Changing a minibinder against 7,8-dihydroneopterin aldolase

The target was 7,8-dihydroneopterin aldolase, an enzyme of folate biosynthesis.

Target sequence: MDIIFIQGLKIDTVIGIYDWERKIRQDIVLDIEMSANIKAASKTDHINQALDYKAVSKRLIDFVQRSEFQLVETLAERITQIVLKEFKVTWIKLTLNKGEVLTGAQGVGIVIERSNG

The starting design, a helical minibinder of 68 residues: MSEEEAAELFQSVYEVMKAVAKSRDERLRRKFARYYDRLQPRTFEEQVEIALEIMQAYFDALEELARQ

Predicted structure:
């Protein structure tokens, strides 16, 4: 299974359950691995036969920046569903990192894996 | 304080905490770690008071550094 990835996609959003978090914008970082058919795309050398990772990035930046979810779990689930439903992707692994606001940790986040199968 | 002014204050606190987390000064990181916990959960008035305290502590730390 061939993979196309986006790593270190930094987006500001409103995220968290506490009142003060509802009023600020916080950075999150996404690492995304997606199934791809690289062999098919290489035969025609045309973008319409390939996963358009630039379009994926643009779509996710737009969605995440406008979102105001409380739970990172909800945000992560919605991101995977957008990619699976709106792009020709059958498998996705998403790492969502909420950053370093906690002292002693480099970050907290979640890793989820979803497929259309 | 208006909700808009409070939001700006909370945003500043977030930026301060982010900057402190990147500091190589372990004492500074430990000093500010307890402030994060005090913001949660609190009433709006309590959060504003704690946020002002955080900002004052940060400015005091900067002044001390400038004197050295």
């Amino acid at each position: 299974m061939d993979i196309i990835f986006i790593q270190g996609l930094k987006i500001d959003t409103v995220i968290g359950i506490y009142d003060w978090e509802r009023k600020i914008r916080q950075d999150i970082v996404l690492d995304i691995e997606m199934s791809a058919n690289i062999k098919a795309a290489s035969k025609t050398d045309h973008i319409n036969q390939a996963l358009d990772y630039k379009a994926v990035s643009k779509r996710l930046i737009d969605f995440v920046q406008r979102s105001e979810f409380q739970l990172v779990e909800t945000l992560a689930e919605r991101i995977t569903q957008i990619v699976l439903k709106e792009f020709k992707v059958t498998w996705i692994k998403l790492t969502l990192n909420k950053g370093e606001v906690l002292t002693g940790a480099q970050g907290v986040g979640i890793v989820i894996e979803r497929s259309n199968g | 304080m208006s909700e808009e002014e409070a939001a700006e204050l909370f945003q500043s606190v977030y930026e301060v905490m982010k900057a402190v987390a990147k500091s190589r000064d372990e004492r500074l990181r430990r000093k500010f770690a307890r402030y994060y916990d005090r913001l949660q959960p609190r009433t709006f008035e309590e959060q504003v008071e704690i946020a002002l305290e955080i900002m004052q502590a940060y400015f005091d730390a900067l002044e001390e550094l400038a004197r050295q």

The site on the target had two parts. One ran from Tyr18 through a short helix carrying Trp20 and Lys23, past Ile24 and Arg25, into a strand with Gln26 and Asp27. The other was a loop from Glu100 to Gly104, including the hydrophobic Val101 and Leu102. All structures and changes in binding described here were predicted, not measured.

Each mutant was made from the best design so far, the parent, and compared with it. Target residues are labelled as such below; all others belong to the binder.

The first mutant, F10M with Q40E, was predicted to impair binding. In the parent, Phe10 lay against target Trp20 and Lys23, and Gln40 against target Tyr18. The mutant could not be placed reliably on the target, so either the missing ring or the added charge might have been responsible.

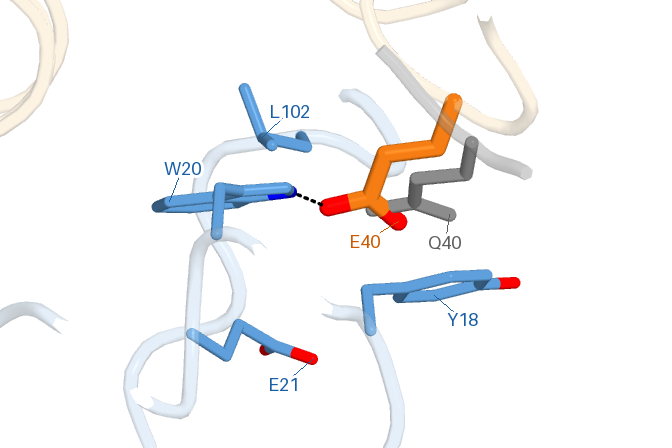
Q40E near target Tyr18 and Trp20, with the old side chain in gray, the new one in orange and target residues in blue. Each close-up shows one of several predicted models, with close polar atoms joined by dashes; only those that persist from model to model count as bonds in the text.

Pairing Y14E with Q40I gave a predicted loss. Tyr14 had touched target Ile24, Gln26 and Val101 and hydrogen bonded to the backbone of target Asp27. No dependable binding mode emerged. Glutamate seemed a poor substitute for a broad ring beside an acidic residue, though the isoleucine may also have contributed.

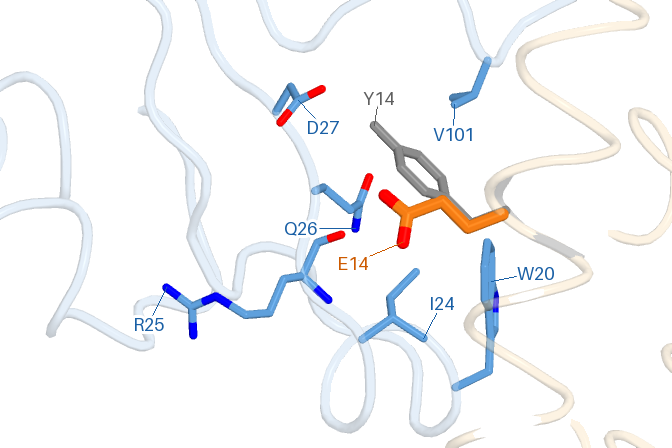
Y14E, laid onto the parent's pose, with target Ile24, Gln26, Asp27 and Val101.

Together, Q11N, K22E, Y36D and F44M were predicted to be deleterious. Gln11 had hydrogen bonded to the backbone of target Arg25, and Tyr36 had rested on target Trp20, Val101 and Leu102; the other two positions made no lasting contact. The mutant's placement was uncertain, but a shorter amide and a charge in a hydrophobic patch were both plausible costs.

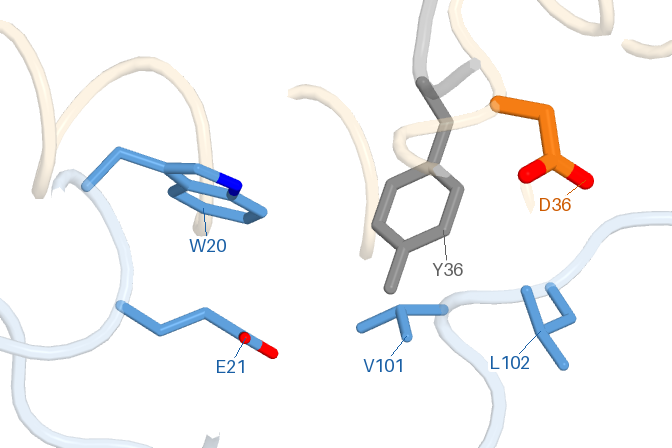
Y36D, superimposed on the parent's pose, with target Trp20, Val101 and Leu102.

Q40N alone was predicted to be neutral. Asparagine leaned on target Tyr18 as glutamine had, suggesting that this spot on the second helix tolerated a shorter amide. The change was not kept.

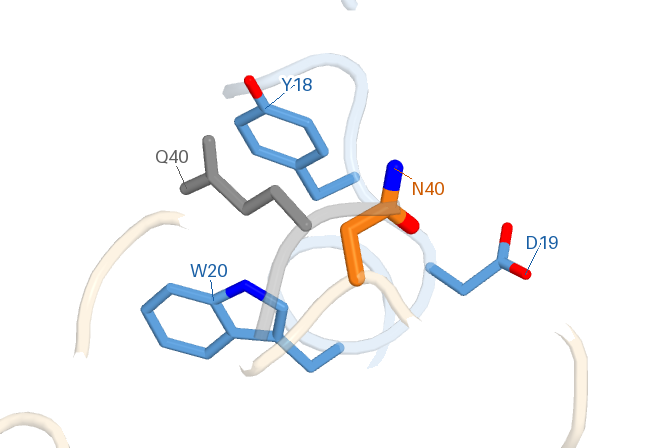
Q40N beside target Tyr18, Asp19 and Trp20.

K18D with Y36A was expected to reduce affinity. Lys18 had formed a salt bridge with target Asp27, which an aspartate would tend to repel, and alanine lacked the ring with which Tyr36 covered target Trp20 and the hydrophobic loop. Without a trustworthy model of the complex, both explanations remained inferences.

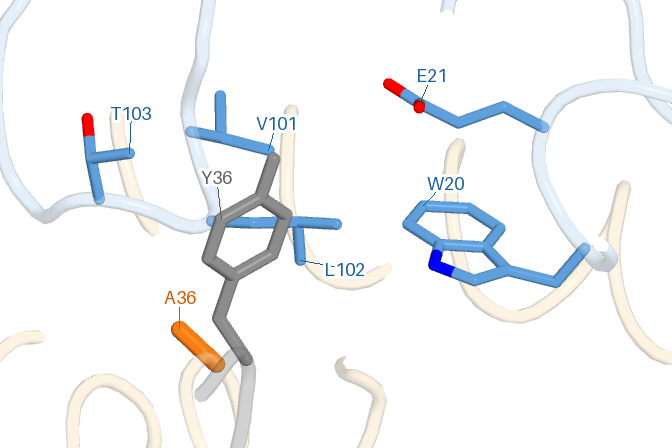
Y36A with target Trp20, Val101 and Leu102.

The single change Q11R was predicted to impair binding. Gln11, on the first helix, had sat against target Ile24 while bonding to the backbone of target Arg25. The mutant found no convincing position, perhaps because the longer, charged arginine could not reproduce that fit. The starting design remained the parent.

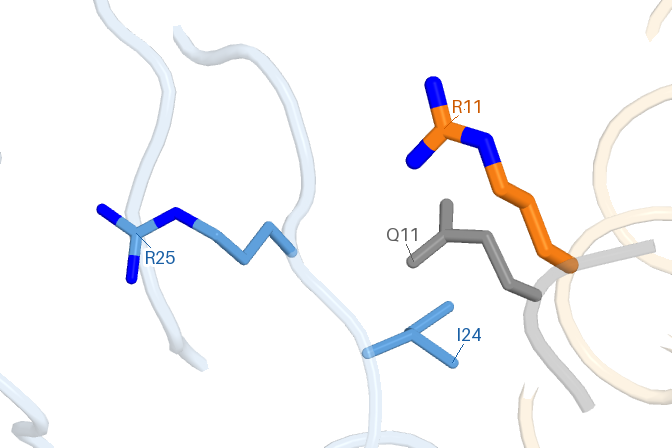
Q11R next to target Ile24 and Arg25.

Combining M17Y with Q40N was predicted to improve binding, and both changes were carried forward. Met17, on the first helix, had made no stable contact, whereas Tyr17 reached target Val101, which Tyr14 stopped touching. Asn40 stayed against target Tyr18 and now also hydrogen bonded to target Trp20. Since Q40N alone had been neutral, the gain probably came from the tyrosine or from the two working together.

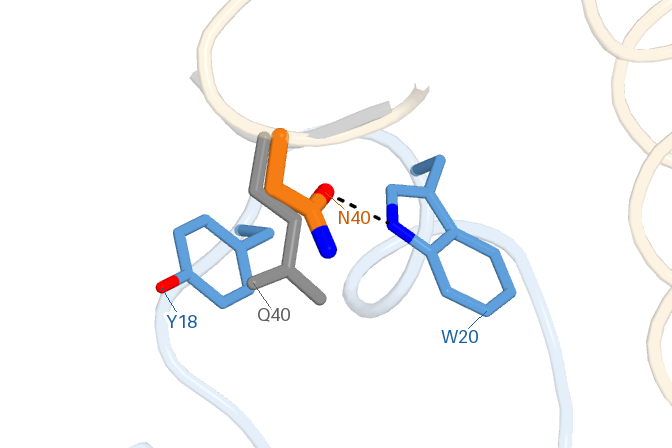
Q40N with target Tyr18 and Trp20.

A mutant carrying A6K, E26P, Y35L and P41A was predicted to be beneficial and became the parent. None of these positions touched the target consistently just before or after the change, although Pro41 had met target Tyr18 in the starting design. Elsewhere, Val13 gained contact with target Trp20, and Phe10 lost contact with target Lys23. These shifts did not clearly explain the gain or single out any change.

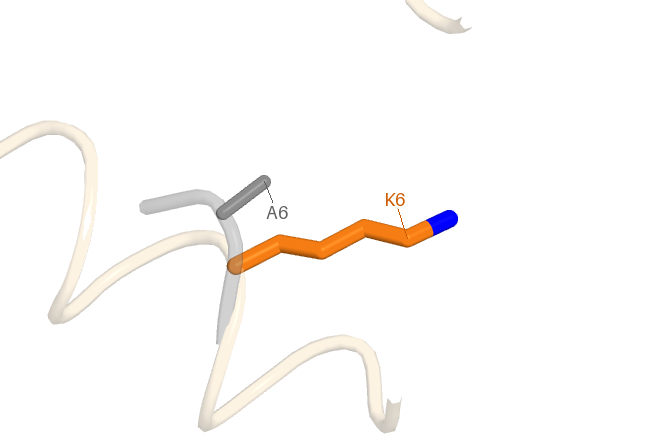
A6K, with no target residue near enough to be drawn.

A33R brought a predicted gain and was kept. In the parent, Ala33 on the second helix touched target Leu102. Arginine preserved that contact, while Arg29, a turn away, picked up target Gly104. Arginine has a hydrocarbon stem beneath its charged tip, which may have helped the helix settle against this loop.

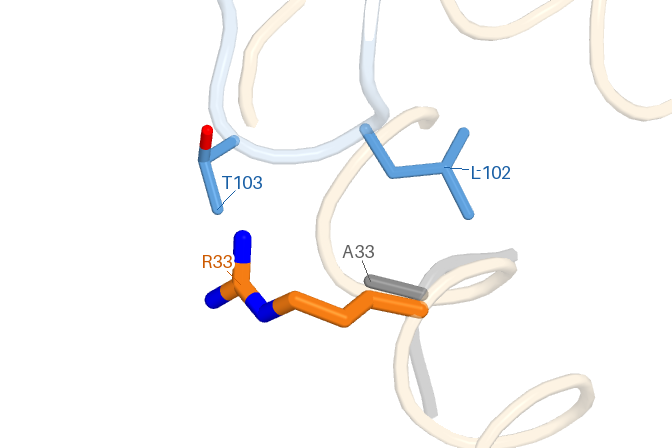
A33R beside target Leu102 and Thr103.

Y14R was expected to reduce affinity sharply. Arginine still lay along target Ile24 and Gln26, but it lost the tyrosine's contact with target Trp20 and its hydrogen bond to the backbone of target Asp27. As the only change, it pointed directly to the value of tyrosine here, probably because a ring tipped with a hydroxyl could do both jobs.

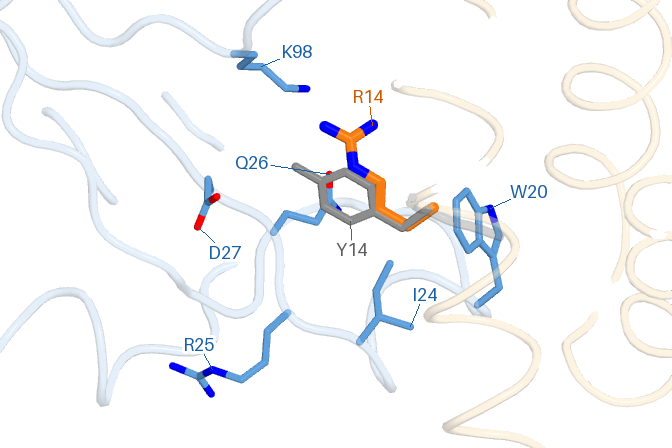
Y14R among target Trp20, Ile24, Gln26 and Asp27.

Q11M with F44K produced a large predicted loss. Met11 kept contact with target Ile24 but gave up the bond to the backbone of target Arg25. Phe44, on the third helix, had by now come to rest on target Lys23, whereas Lys44 only grazed target Asp19. The Lys18 salt bridge also disappeared, as did the links from Arg29 to target Gly104 and the backbone of target Leu102, so the disturbance spread well beyond the changed positions.

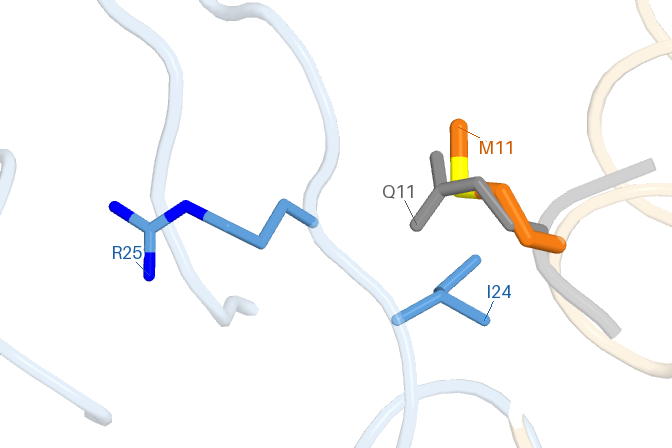
Q11M with target Ile24 and Arg25.

V13E and F44D together were predicted to be strongly deleterious. Glu13 still touched target Trp20, but set a charge where valine had offered a nonpolar surface. Asp44 lost the contact with target Lys23 despite their opposite charges, though Phe10 regained it. Either acid could have been costly.

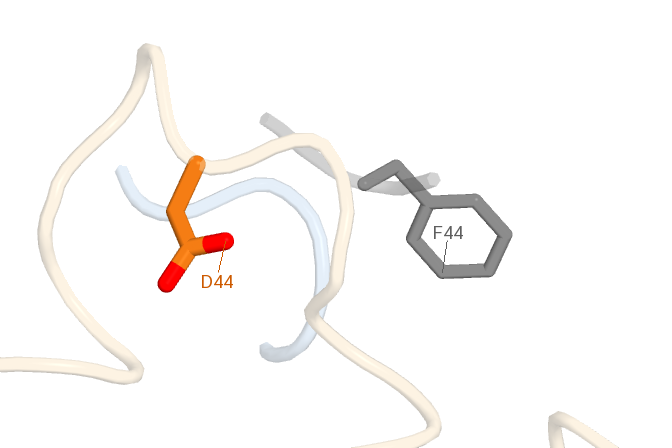
F44D, with the old binder laid onto the new pose and no target residue close enough to draw.

Y14F with K18R was predicted to impair binding. Phe14 retained the contacts with target Trp20, Ile24 and Gln26, and Arg18 retained the salt bridge to target Asp27. Missing were the hydrogen bonds from Tyr14 to the backbone of target Asp27 and from Arg29 to that of target Leu102. This suggested that the tyrosine hydroxyl mattered, although its removal was not tested alone.

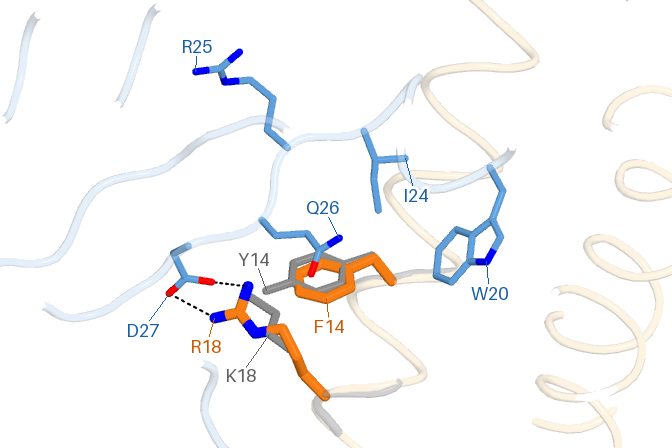
Y14F and K18R with target Trp20, Ile24, Gln26 and Asp27.

For N40L, the result was a large predicted loss. Leucine touched target Tyr18 and Leu102 but could not hydrogen bond to target Trp20. Val13 also parted from that tryptophan, and Ala21 from target Glu100 and Val101. Neither the added hydrophobic contact nor a new salt bridge between Glu3 and target Lys23 appeared to compensate.

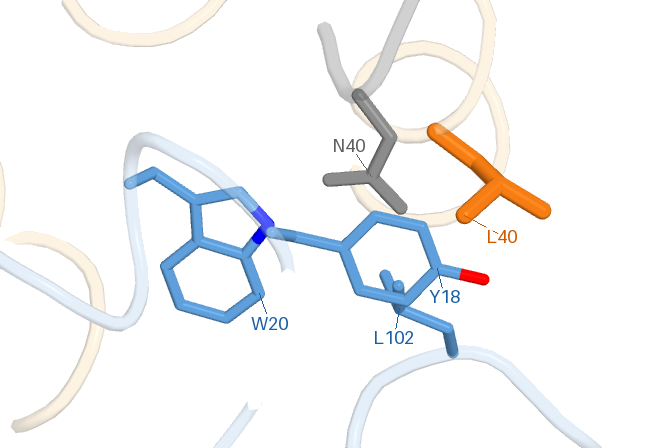
N40L among target Tyr18, Trp20 and Leu102.

R42G was predicted to improve binding greatly, and this mutant became the parent. Position 42 lay in the loop between the second and third helices, and neither residue there made a persistent target contact. However, Phe10 regained target Lys23, and Phe44 reached target Asp19. Glycine can adopt backbone angles that other residues cannot, so it may have let the helices seat better, an idea the contacts alone could not establish.

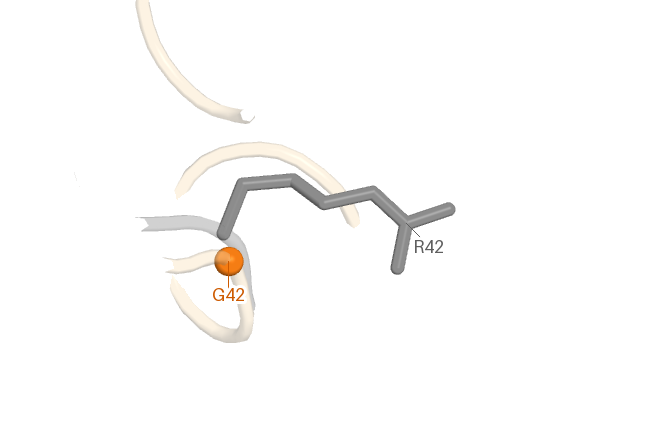
R42G, with no target residue within drawing distance.

N40M was expected to weaken affinity substantially. Methionine lay against target Tyr18 and Trp20, but the hydrogen bond to the tryptophan vanished, and both Val13 and Tyr36 lost contact with it. As with leucine, a nonpolar side chain seemed unable to replace a small amide that may have helped align the surrounding interface.

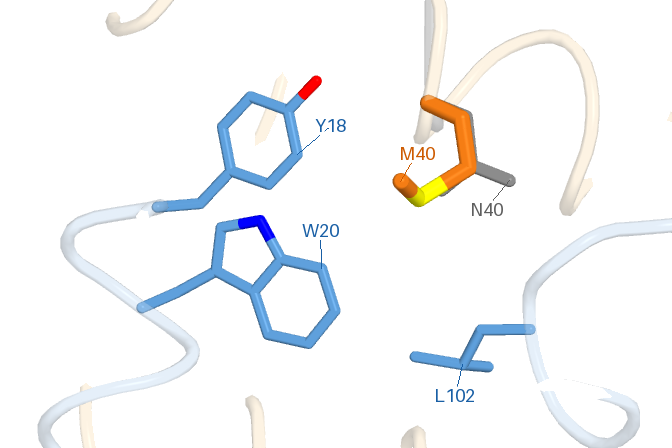
N40M near target Tyr18, Trp20 and Leu102, with the old binder laid onto the new pose.

The combination of F10M, Y17F, V20I and Y36F was predicted to be highly deleterious. Met10 only brushed target Trp20 and Ile24, and Phe17 held target Leu102 but lost target Val101. Ile20 stayed on target Leu102, and Phe36 on target Trp20 and Leu102. Val13 and Arg29 also lost contacts. Individually conservative changes had loosened the modelled interface, but none could be assigned the blame.

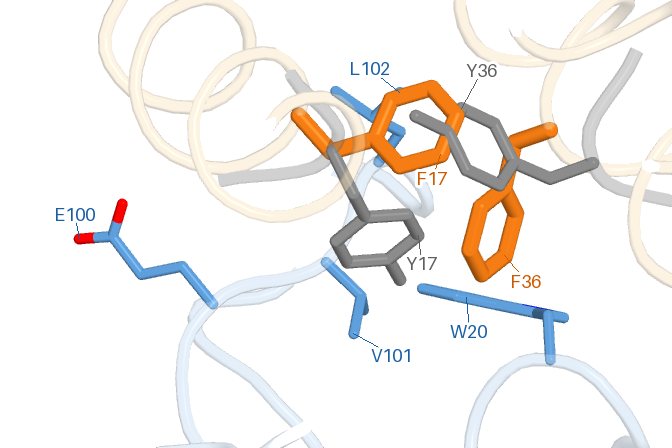
Y17F and Y36F with target Trp20, Glu100, Val101 and Leu102.

L39M left predicted binding about the same and was not kept. Methionine rested on target Trp20 as leucine had, suggesting that either medium-sized hydrophobic side chain could serve at this point on the second helix.

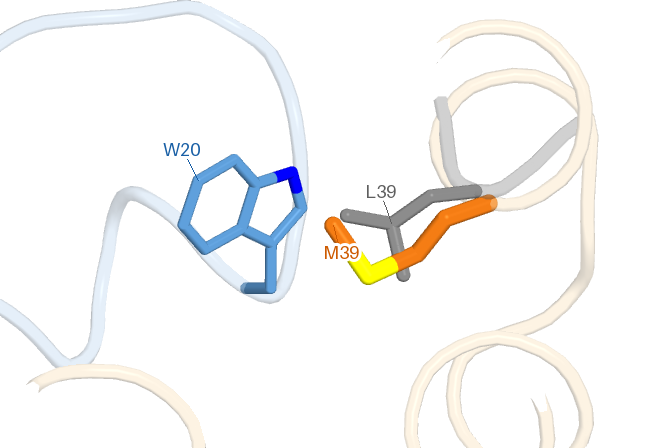
L39M beside target Trp20.

F44R was predicted to impair binding. Phe44 had lain against target Asp19 and Lys23, while arginine found no regular partner. Nearby Gln47 lost both its packing against target Trp20 and its hydrogen bond to that residue's backbone. The ring may have held the third helix in place in a way that a flexible, charged side chain could not.

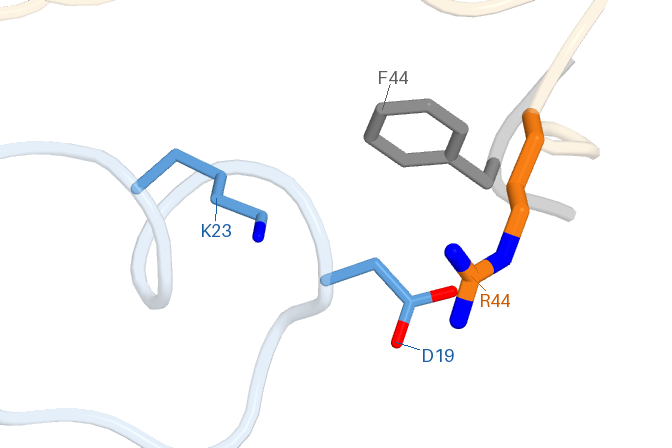
F44R with target Asp19 and Lys23.

The best design overall was therefore the R42G mutant, which also carried A6K, M17Y, E26P, A33R, Y35L, Q40N and P41A. It was predicted to bind far better than the starting design, and its interface was modelled with confidence.

Final sequence: MSEEEKAELFQSVYEVYKAVAKSRDPRLRRKFRRLYDRLNAGTFEEQVEIALEIMQAYFDALEELARQ

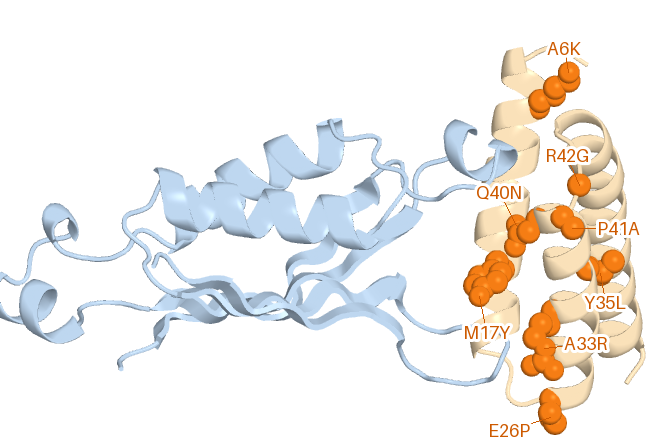
The whole final complex, with the target in pale blue, the binder in pale orange and side chains that differ from the start as orange spheres.

The predictions favored a binder that surrounded target Trp20 with aromatic and hydrophobic side chains: Phe10, Val13, Tyr14, Tyr36 and leucine or methionine at position 39. Against the target loop around Val101 and Leu102, the favored design placed Tyr17, the smaller Val20 and Ala21, and the long Arg29 and Arg33. Polar contacts completed the fit, with Gln11, Tyr14, Arg29 and Gln47 bonding to the target backbone, Asn40 to target Trp20, and Lys18 pairing with target Asp27. Single changes gave the clearest support to glutamine at 11, tyrosine at 14, arginine at 33, an amide at 40, glycine in the loop at 42 and phenylalanine at 44.

The predictions disfavored trading the hydrogen bond at position 40 for hydrophobic bulk, and putting charged residues at 11, 14 or 44, even with an opposite charge nearby. Less certainly, because those changes came in groups, they also argued against acids at 13 or 18 and against removing the rings at 10 and 36.